The starting design is a 116-residue nanobody set against an LGFP repeat-containing protein from Brevibacterium. Its CDR2 lies along a target helix and the loop that follows, while its CDR3 reaches across to a neighbouring strand. All structures here are predictions, and every effect on binding is a model's judgement of the interface, not a measurement.

The target sequence, which may be one domain of the protein, is: MSGIISYSAGTGAWSIYGPIGRAWKADGWERSAARLPTSNQDCGLIRGGCYQKFEGGSMHWTQSTGAHFTQGRIQRAWRTQGYERGRLGYPTSDEYSSGANKRQNYEGGYILWSSKAGARIFYS

The starting nanobody is: QVQLVESGGGLVQPRGSLRLSCAASGFTFSDAAMSWYRQAPGKEREMVSTISHNGSSTNYSDSVKGRFTISRDNAKNTVYLHMNSLKPEDTAVYYCNAYEGPNKPWGQGTQVTVSS

Residues are numbered sequentially along each chain, not by an antibody scheme. The nanobody's Tyr37, Thr50 and Tyr99 gather around the target's Arg85, and its Glu100 forms a salt bridge with target Arg79. In CDR2, Ser52 and His53 meet the target helix at Gln81 and Thr80, Ser57 hydrogen-bonds to target Tyr123, and Asn59 to the target's loop backbone. This design is the first lead.

The first variant combines A33V in CDR1 with T58S in CDR2. Ala33 grazes the target from Arg79 to Gly82, and Thr58 just reaches target Arg87. By the model, the variant is far less likely to bind, and it has no reliable pose. Branched valine may crowd the helix end, although the two mutations cannot be separated.

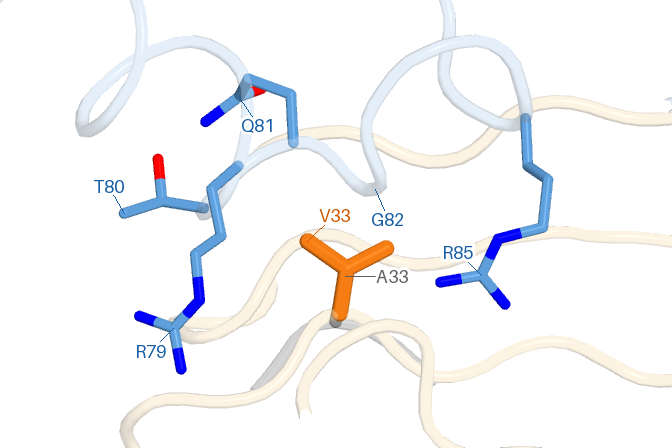
A33V overlaid on the earlier pose near target Arg79 to Gly82 and Arg85, with the old side chain gray, the new one orange and target residues blue. Only one of the repeated predictions is pictured each time, with dashes for its possible hydrogen bonds; the text follows the consensus of the predictions, so the two can differ.

In CDR3, G101E replaces a glycine that brushes target Tyr51, and K104R replaces a lysine with no consistent contact. The model finds this variant more likely to bind, and it becomes the current lead. Neither new side chain holds on to the target, and the nanobody's Pro102 loses its packing on target Lys53, so the contacts do not explain the gain.

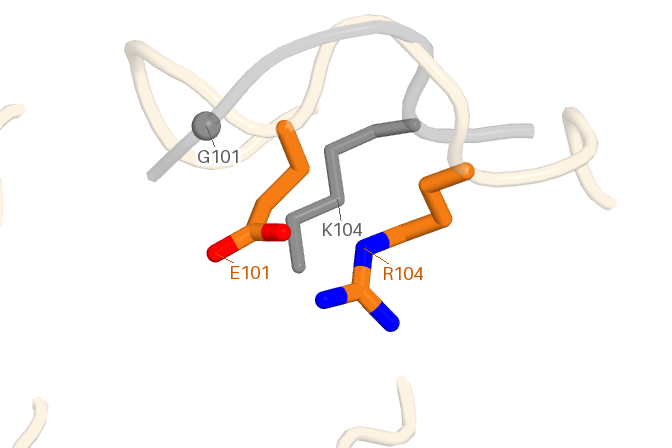
G101E and K104R, with no target residue near enough to be drawn.

A33S and S52P change two small residues facing the helix: Ala33, at its end, and Ser52, which rests on target Gln81. Predicted binding becomes much less likely, with no convincing placement, and both are dropped. Proline removes a backbone NH and could distort CDR2, while serine adds a hydroxyl that may find no partner.

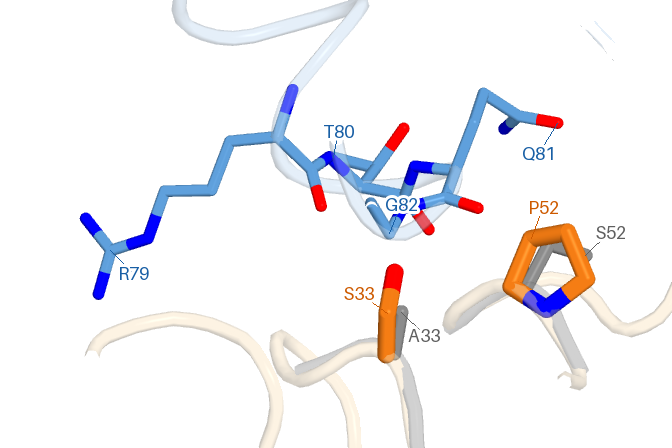
A33S and S52P overlaid on the earlier pose beside target Arg79 to Gly82.

The next variant makes three CDR2 mutations, S52T, H53L and T58I. Ser52 lies against target Gln81, His53 packs on target Thr80 and shares a backbone hydrogen bond with it, and Thr58 skims target Arg87. The model rates it far less likely to bind and cannot dock it with confidence. All three replacements are branched and more hydrophobic, perhaps a poor match for this polar surface.

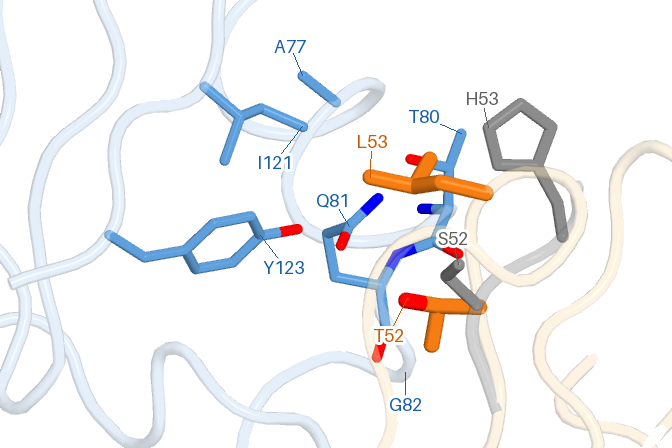
S52T and H53L overlaid on the earlier pose near target Thr80, Gln81 and Tyr123.

H53D, S57Y and N103G come together. His53 holds target Thr80, Ser57 hydrogen-bonds to and packs on target Tyr123, and Asn103 in CDR3 has no regular partner. The modelled chance of binding falls sharply, no dependable pose emerges, and the lead is unchanged. A tyrosine ring may not fit where serine makes a close hydrogen bond, but any of the three could contribute.

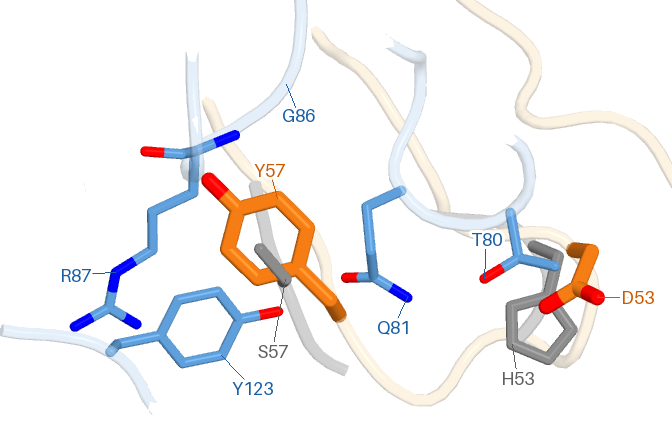
S57Y and H53D with target Thr80, Gln81, Arg87 and Tyr123.

Another variant pairs H53D with T50N. Alongside His53's contact with target Thr80, Thr50 hydrogen-bonds to the backbone of target Arg85 and packs on that residue and Gly86. This pair is more likely to bind, by the model, and is carried forward. Asn50 still packs on Arg85 but now bonds to the backbone of target Gln81, possibly because its amide reaches farther. Asp53 keeps both contacts with Thr80, which suggests that H53D alone did not undo the previous variant. Elsewhere, the nanobody's Asn97 gains a hydrogen bond to Arg85 and its Arg104 packs on target Tyr51, while Ser57 stops packing on Tyr123.

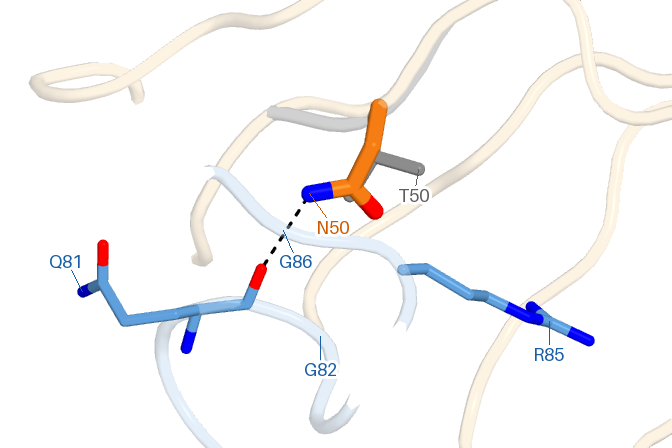
T50N among target Gln81, Gly82, Arg85 and Gly86.

N54D, Y99S and P102G follow. Tyr99 packs on target Tyr83 and Arg85, whereas Asn54 and Pro102 make no lasting contact. The predicted likelihood of binding rises, making this the current lead. Ser99 packs on target Gly82 and Arg85, and the Gly102 backbone hydrogen-bonds to target Tyr51 and Arg85. The Glu100 backbone also bonds to Arg85, and Glu101 now packs on Tyr51 and bonds to target Ser58. Asp54 stays unengaged, and the recent Asn97 and Arg104 contacts disappear. Shedding a bulky ring and a rigid proline plausibly lets CDR3 settle closer, though no single mutation can be credited.

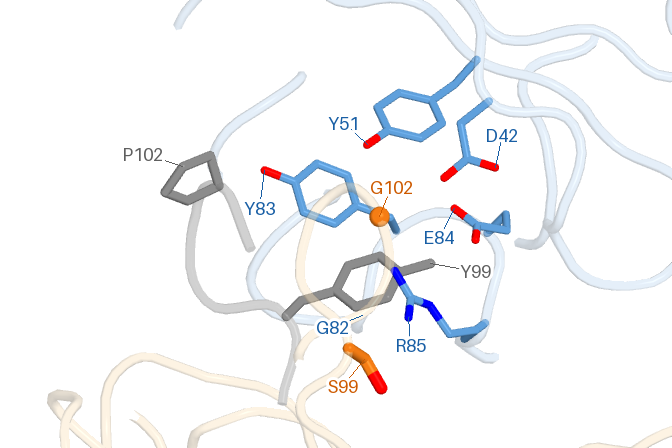
Y99S and P102G near target Tyr51, Gly82, Tyr83 and Arg85.

Back in CDR2, S52D alters the serine on target Gln81, and N59Y alters an asparagine that bonds to the backbone of target Arg85 and Arg87 and packs on Gly86 and Arg87. The model judges binding far less likely and offers no trustworthy pose. Tyrosine cannot reproduce the amide's hydrogen bonds, and aspartate may be too large or too charged for its site.

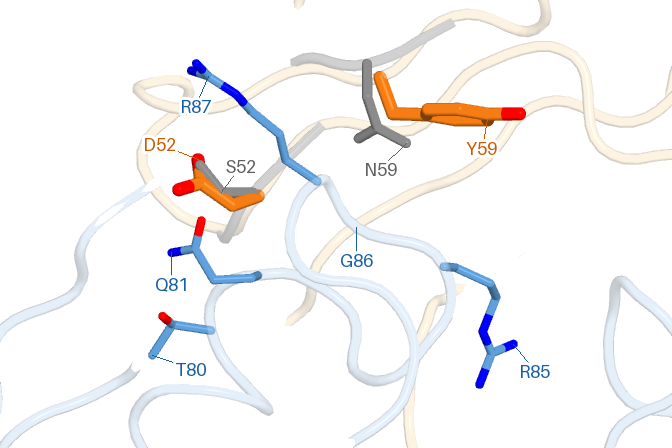
N59Y and S52D overlaid on the earlier pose near target Gln81 and Arg85 to Arg87.

S52Y changes the same serine, this time with E101P. Glu101 packs on target Tyr51, Lys53 and Tyr83 and bonds to target Ser58. This variant is much less likely to bind in the prediction, and its placement is uncertain. Proline would lose the glutamate's reach and constrain CDR3. Four different replacements for Ser52 have now appeared in poorly rated variants, hinting at little spare room, although none was tested alone.

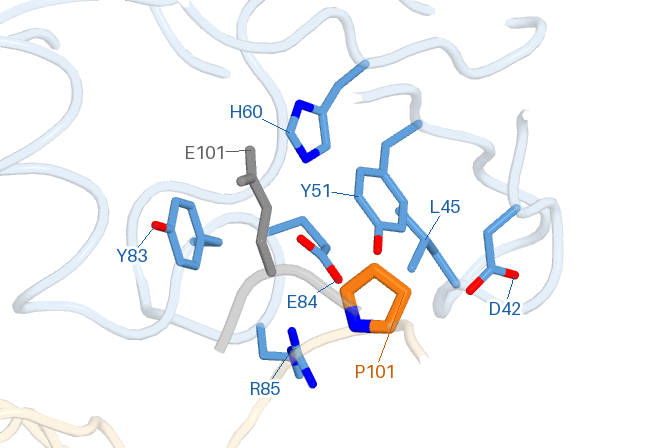
E101P overlaid on the earlier pose near target Tyr51, His60, Tyr83 and Arg85.

N50T and G102P restore two starting residues. In the current lead, Asn50 bonds to the target's Gln81 backbone, and Gly102 to target Tyr51 and Arg85. By the model, the chance of binding drops steeply, and no firm pose remains. Both restored residues were tolerated in earlier designs, so context appears to matter: the resettled CDR3 may now depend on a flexible glycine and its backbone NH.

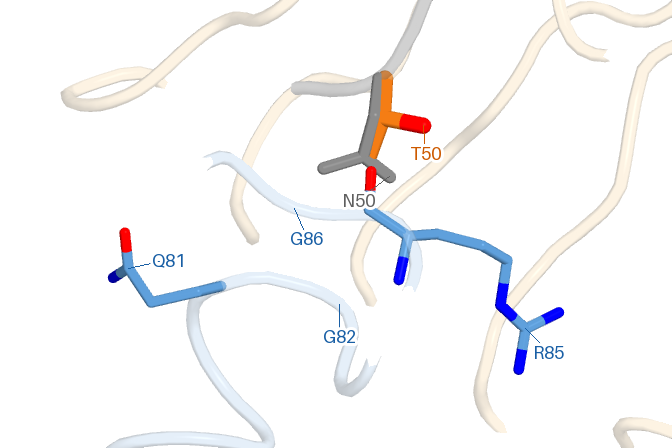
N50T overlaid on the earlier pose among target Gln81, Gly82, Arg85 and Gly86.

Two CDR1 mutations, D31V and A33W, replace an aspartate with no stable contact and the alanine that grazes target Arg79 to Gly82. The result is far less likely to bind, according to the model, which finds no clear docking position. Tryptophan probably overfills the space. Valine and serine also fared badly here, always with other mutations, so alanine may be about all that fits.

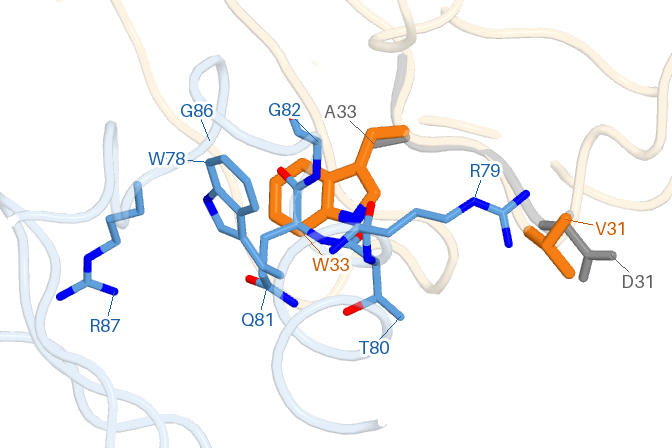
A33W and D31V overlaid on the earlier pose near target Trp78 to Gly82.

D31Y changes that unengaged aspartate again, while E100A removes the glutamate that pairs with target Arg79 and bonds through its backbone to target Arg85. Modelled binding is much less likely, without a credible pose, and the lead stays. Loss of the salt bridge is the simplest explanation, though a role for Asp31 cannot be excluded.

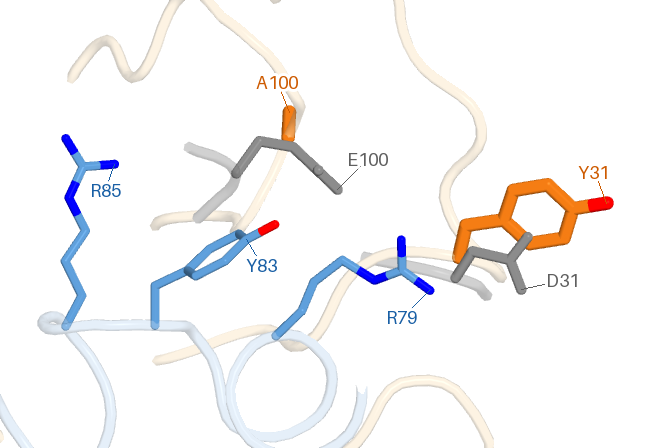
E100A and D31Y with target Arg79, Tyr83 and Arg85.

D31P is then combined with N50G. Asp31 has no steady partner, while Asn50 bridges target Gln81 and Arg85. The model considers this variant far less likely to bind and cannot place it reliably. Glycine gives up the side chain behind both contacts, and proline may bend CDR1 out of shape.

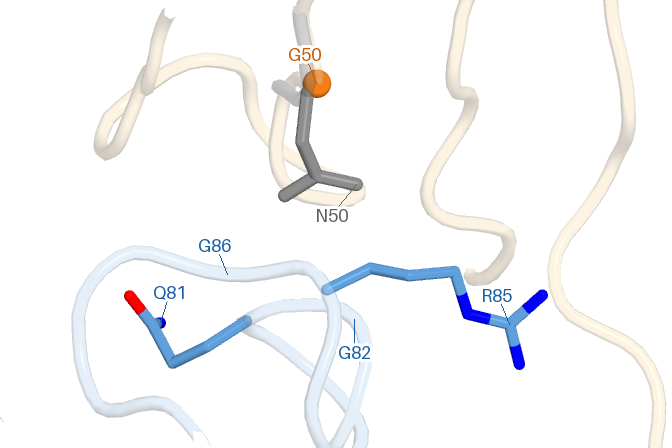
N50G overlaid on the earlier pose beside target Gln81, Gly82, Arg85 and Gly86.

D53S and S99Q alter the aspartate on target Thr80 and the serine against target Gly82 and Arg85. The variant is less likely to bind, by the model, and is not kept. Ser53 preserves the backbone bond to Thr80 but no longer packs on it. Gln99 packs on Gly82 and makes a backbone hydrogen bond to Arg85, but loses its packing there. The poorer fit at either position may account for the decline.

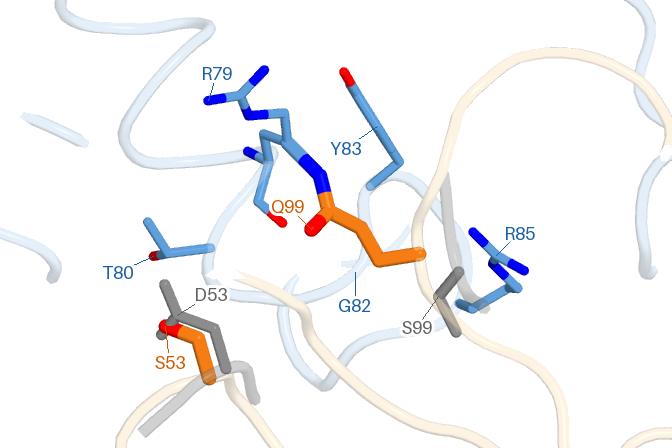
S99Q and D53S near target Arg79, Thr80, Gly82 and Arg85.

A98P and S99Y change neighbours in CDR3: Ala98, which has no consistent contact, and Ser99, which packs on target Gly82 and Arg85. The predicted likelihood of binding goes down, so the lead stands. Pro98 only brushes Arg85, and Tyr99 packs on target Tyr83 instead of serine's partners. The nanobody's Arg104 gains a salt bridge with target Asp42, but Glu100 loses its backbone bond to Arg85. The ring or the proline may push the loop out of its close fit.

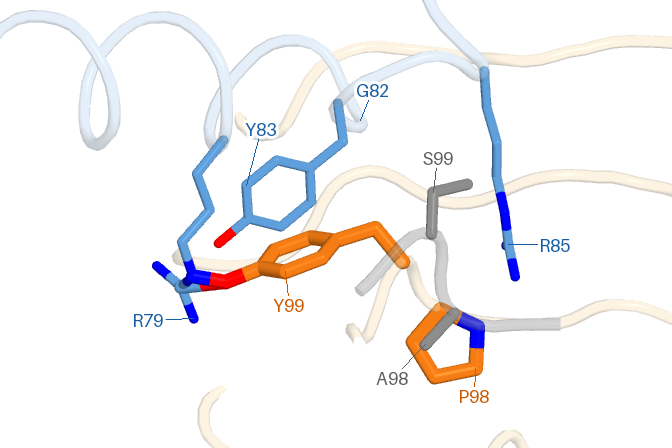
S99Y and A98P with target Arg79, Gly82, Tyr83 and Arg85.

N50L, E100D and G102L change three residues that contact target Arg85. Asn50 also bonds to target Gln81, Glu100 pairs with target Arg79, and Gly102 bonds to target Tyr51. Binding is far less likely in the model's view, and the pose is unresolved. Leucine at 50 cannot make a side-chain hydrogen bond, aspartate may fall short of Arg79, and leucine at 102 may crowd the loop.

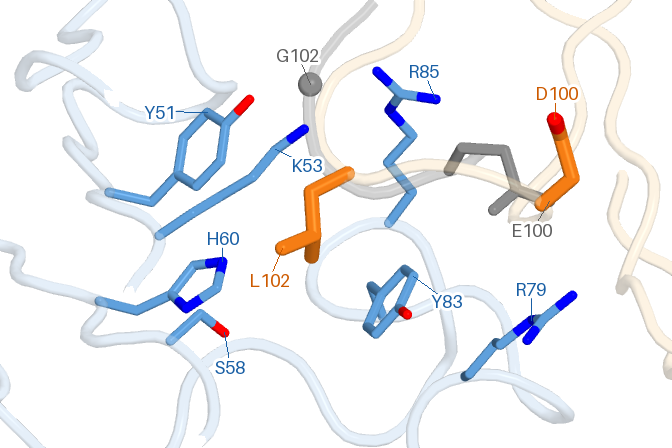
G102L and E100D near target Tyr51, Lys53, Arg79 and Arg85.

The best design overall therefore carries T50N, H53D, N54D, Y99S, G101E, P102G and K104R. It has a confidently predicted interface and is, by the model, far more likely to bind than the starting design.

Its sequence is: QVQLVESGGGLVQPRGSLRLSCAASGFTFSDAAMSWYRQAPGKEREMVSNISDDGSSTNYSDSVKGRFTISRDNAKNTVYLHMNSLKPEDTAVYYCNASEEGNRPWGQGTQVTVSS

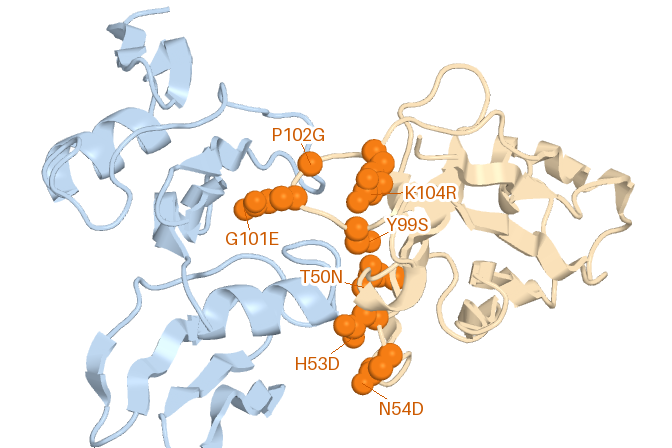
The whole final complex, with the target pale blue, the nanobody pale orange and side chains that differ from the start as orange spheres.

For this target, the predictions favor a binder that surrounds Arg85 and hydrogen-bonds to the exposed backbone nearby. The nanobody's framework Met47 packs on target Ile46 and Arg85, and the amides of Asn50 and Asn59 suit the backbone of target Gln81, Arg85 and Arg87. Small residues fit elsewhere: Ala33 and Ser52 beside the helix, and Ser57 bonding to target Gln81 and Tyr123. Position 53 appears to want a backbone bond to target Thr80 and a side chain that packs there, as aspartate does.

In CDR3, the predictions favor a small Ser99, a Glu100 long enough to reach target Arg79, a Glu101 extending to target Tyr51 and Ser58, and a flexible Gly102. They argue against bulk at binder positions 33, 52, 57 and 99, proline within the settled CDR3, and hydrophobic replacements for the polar anchors. Because every mutation came with others, these preferences are inferred from combinations.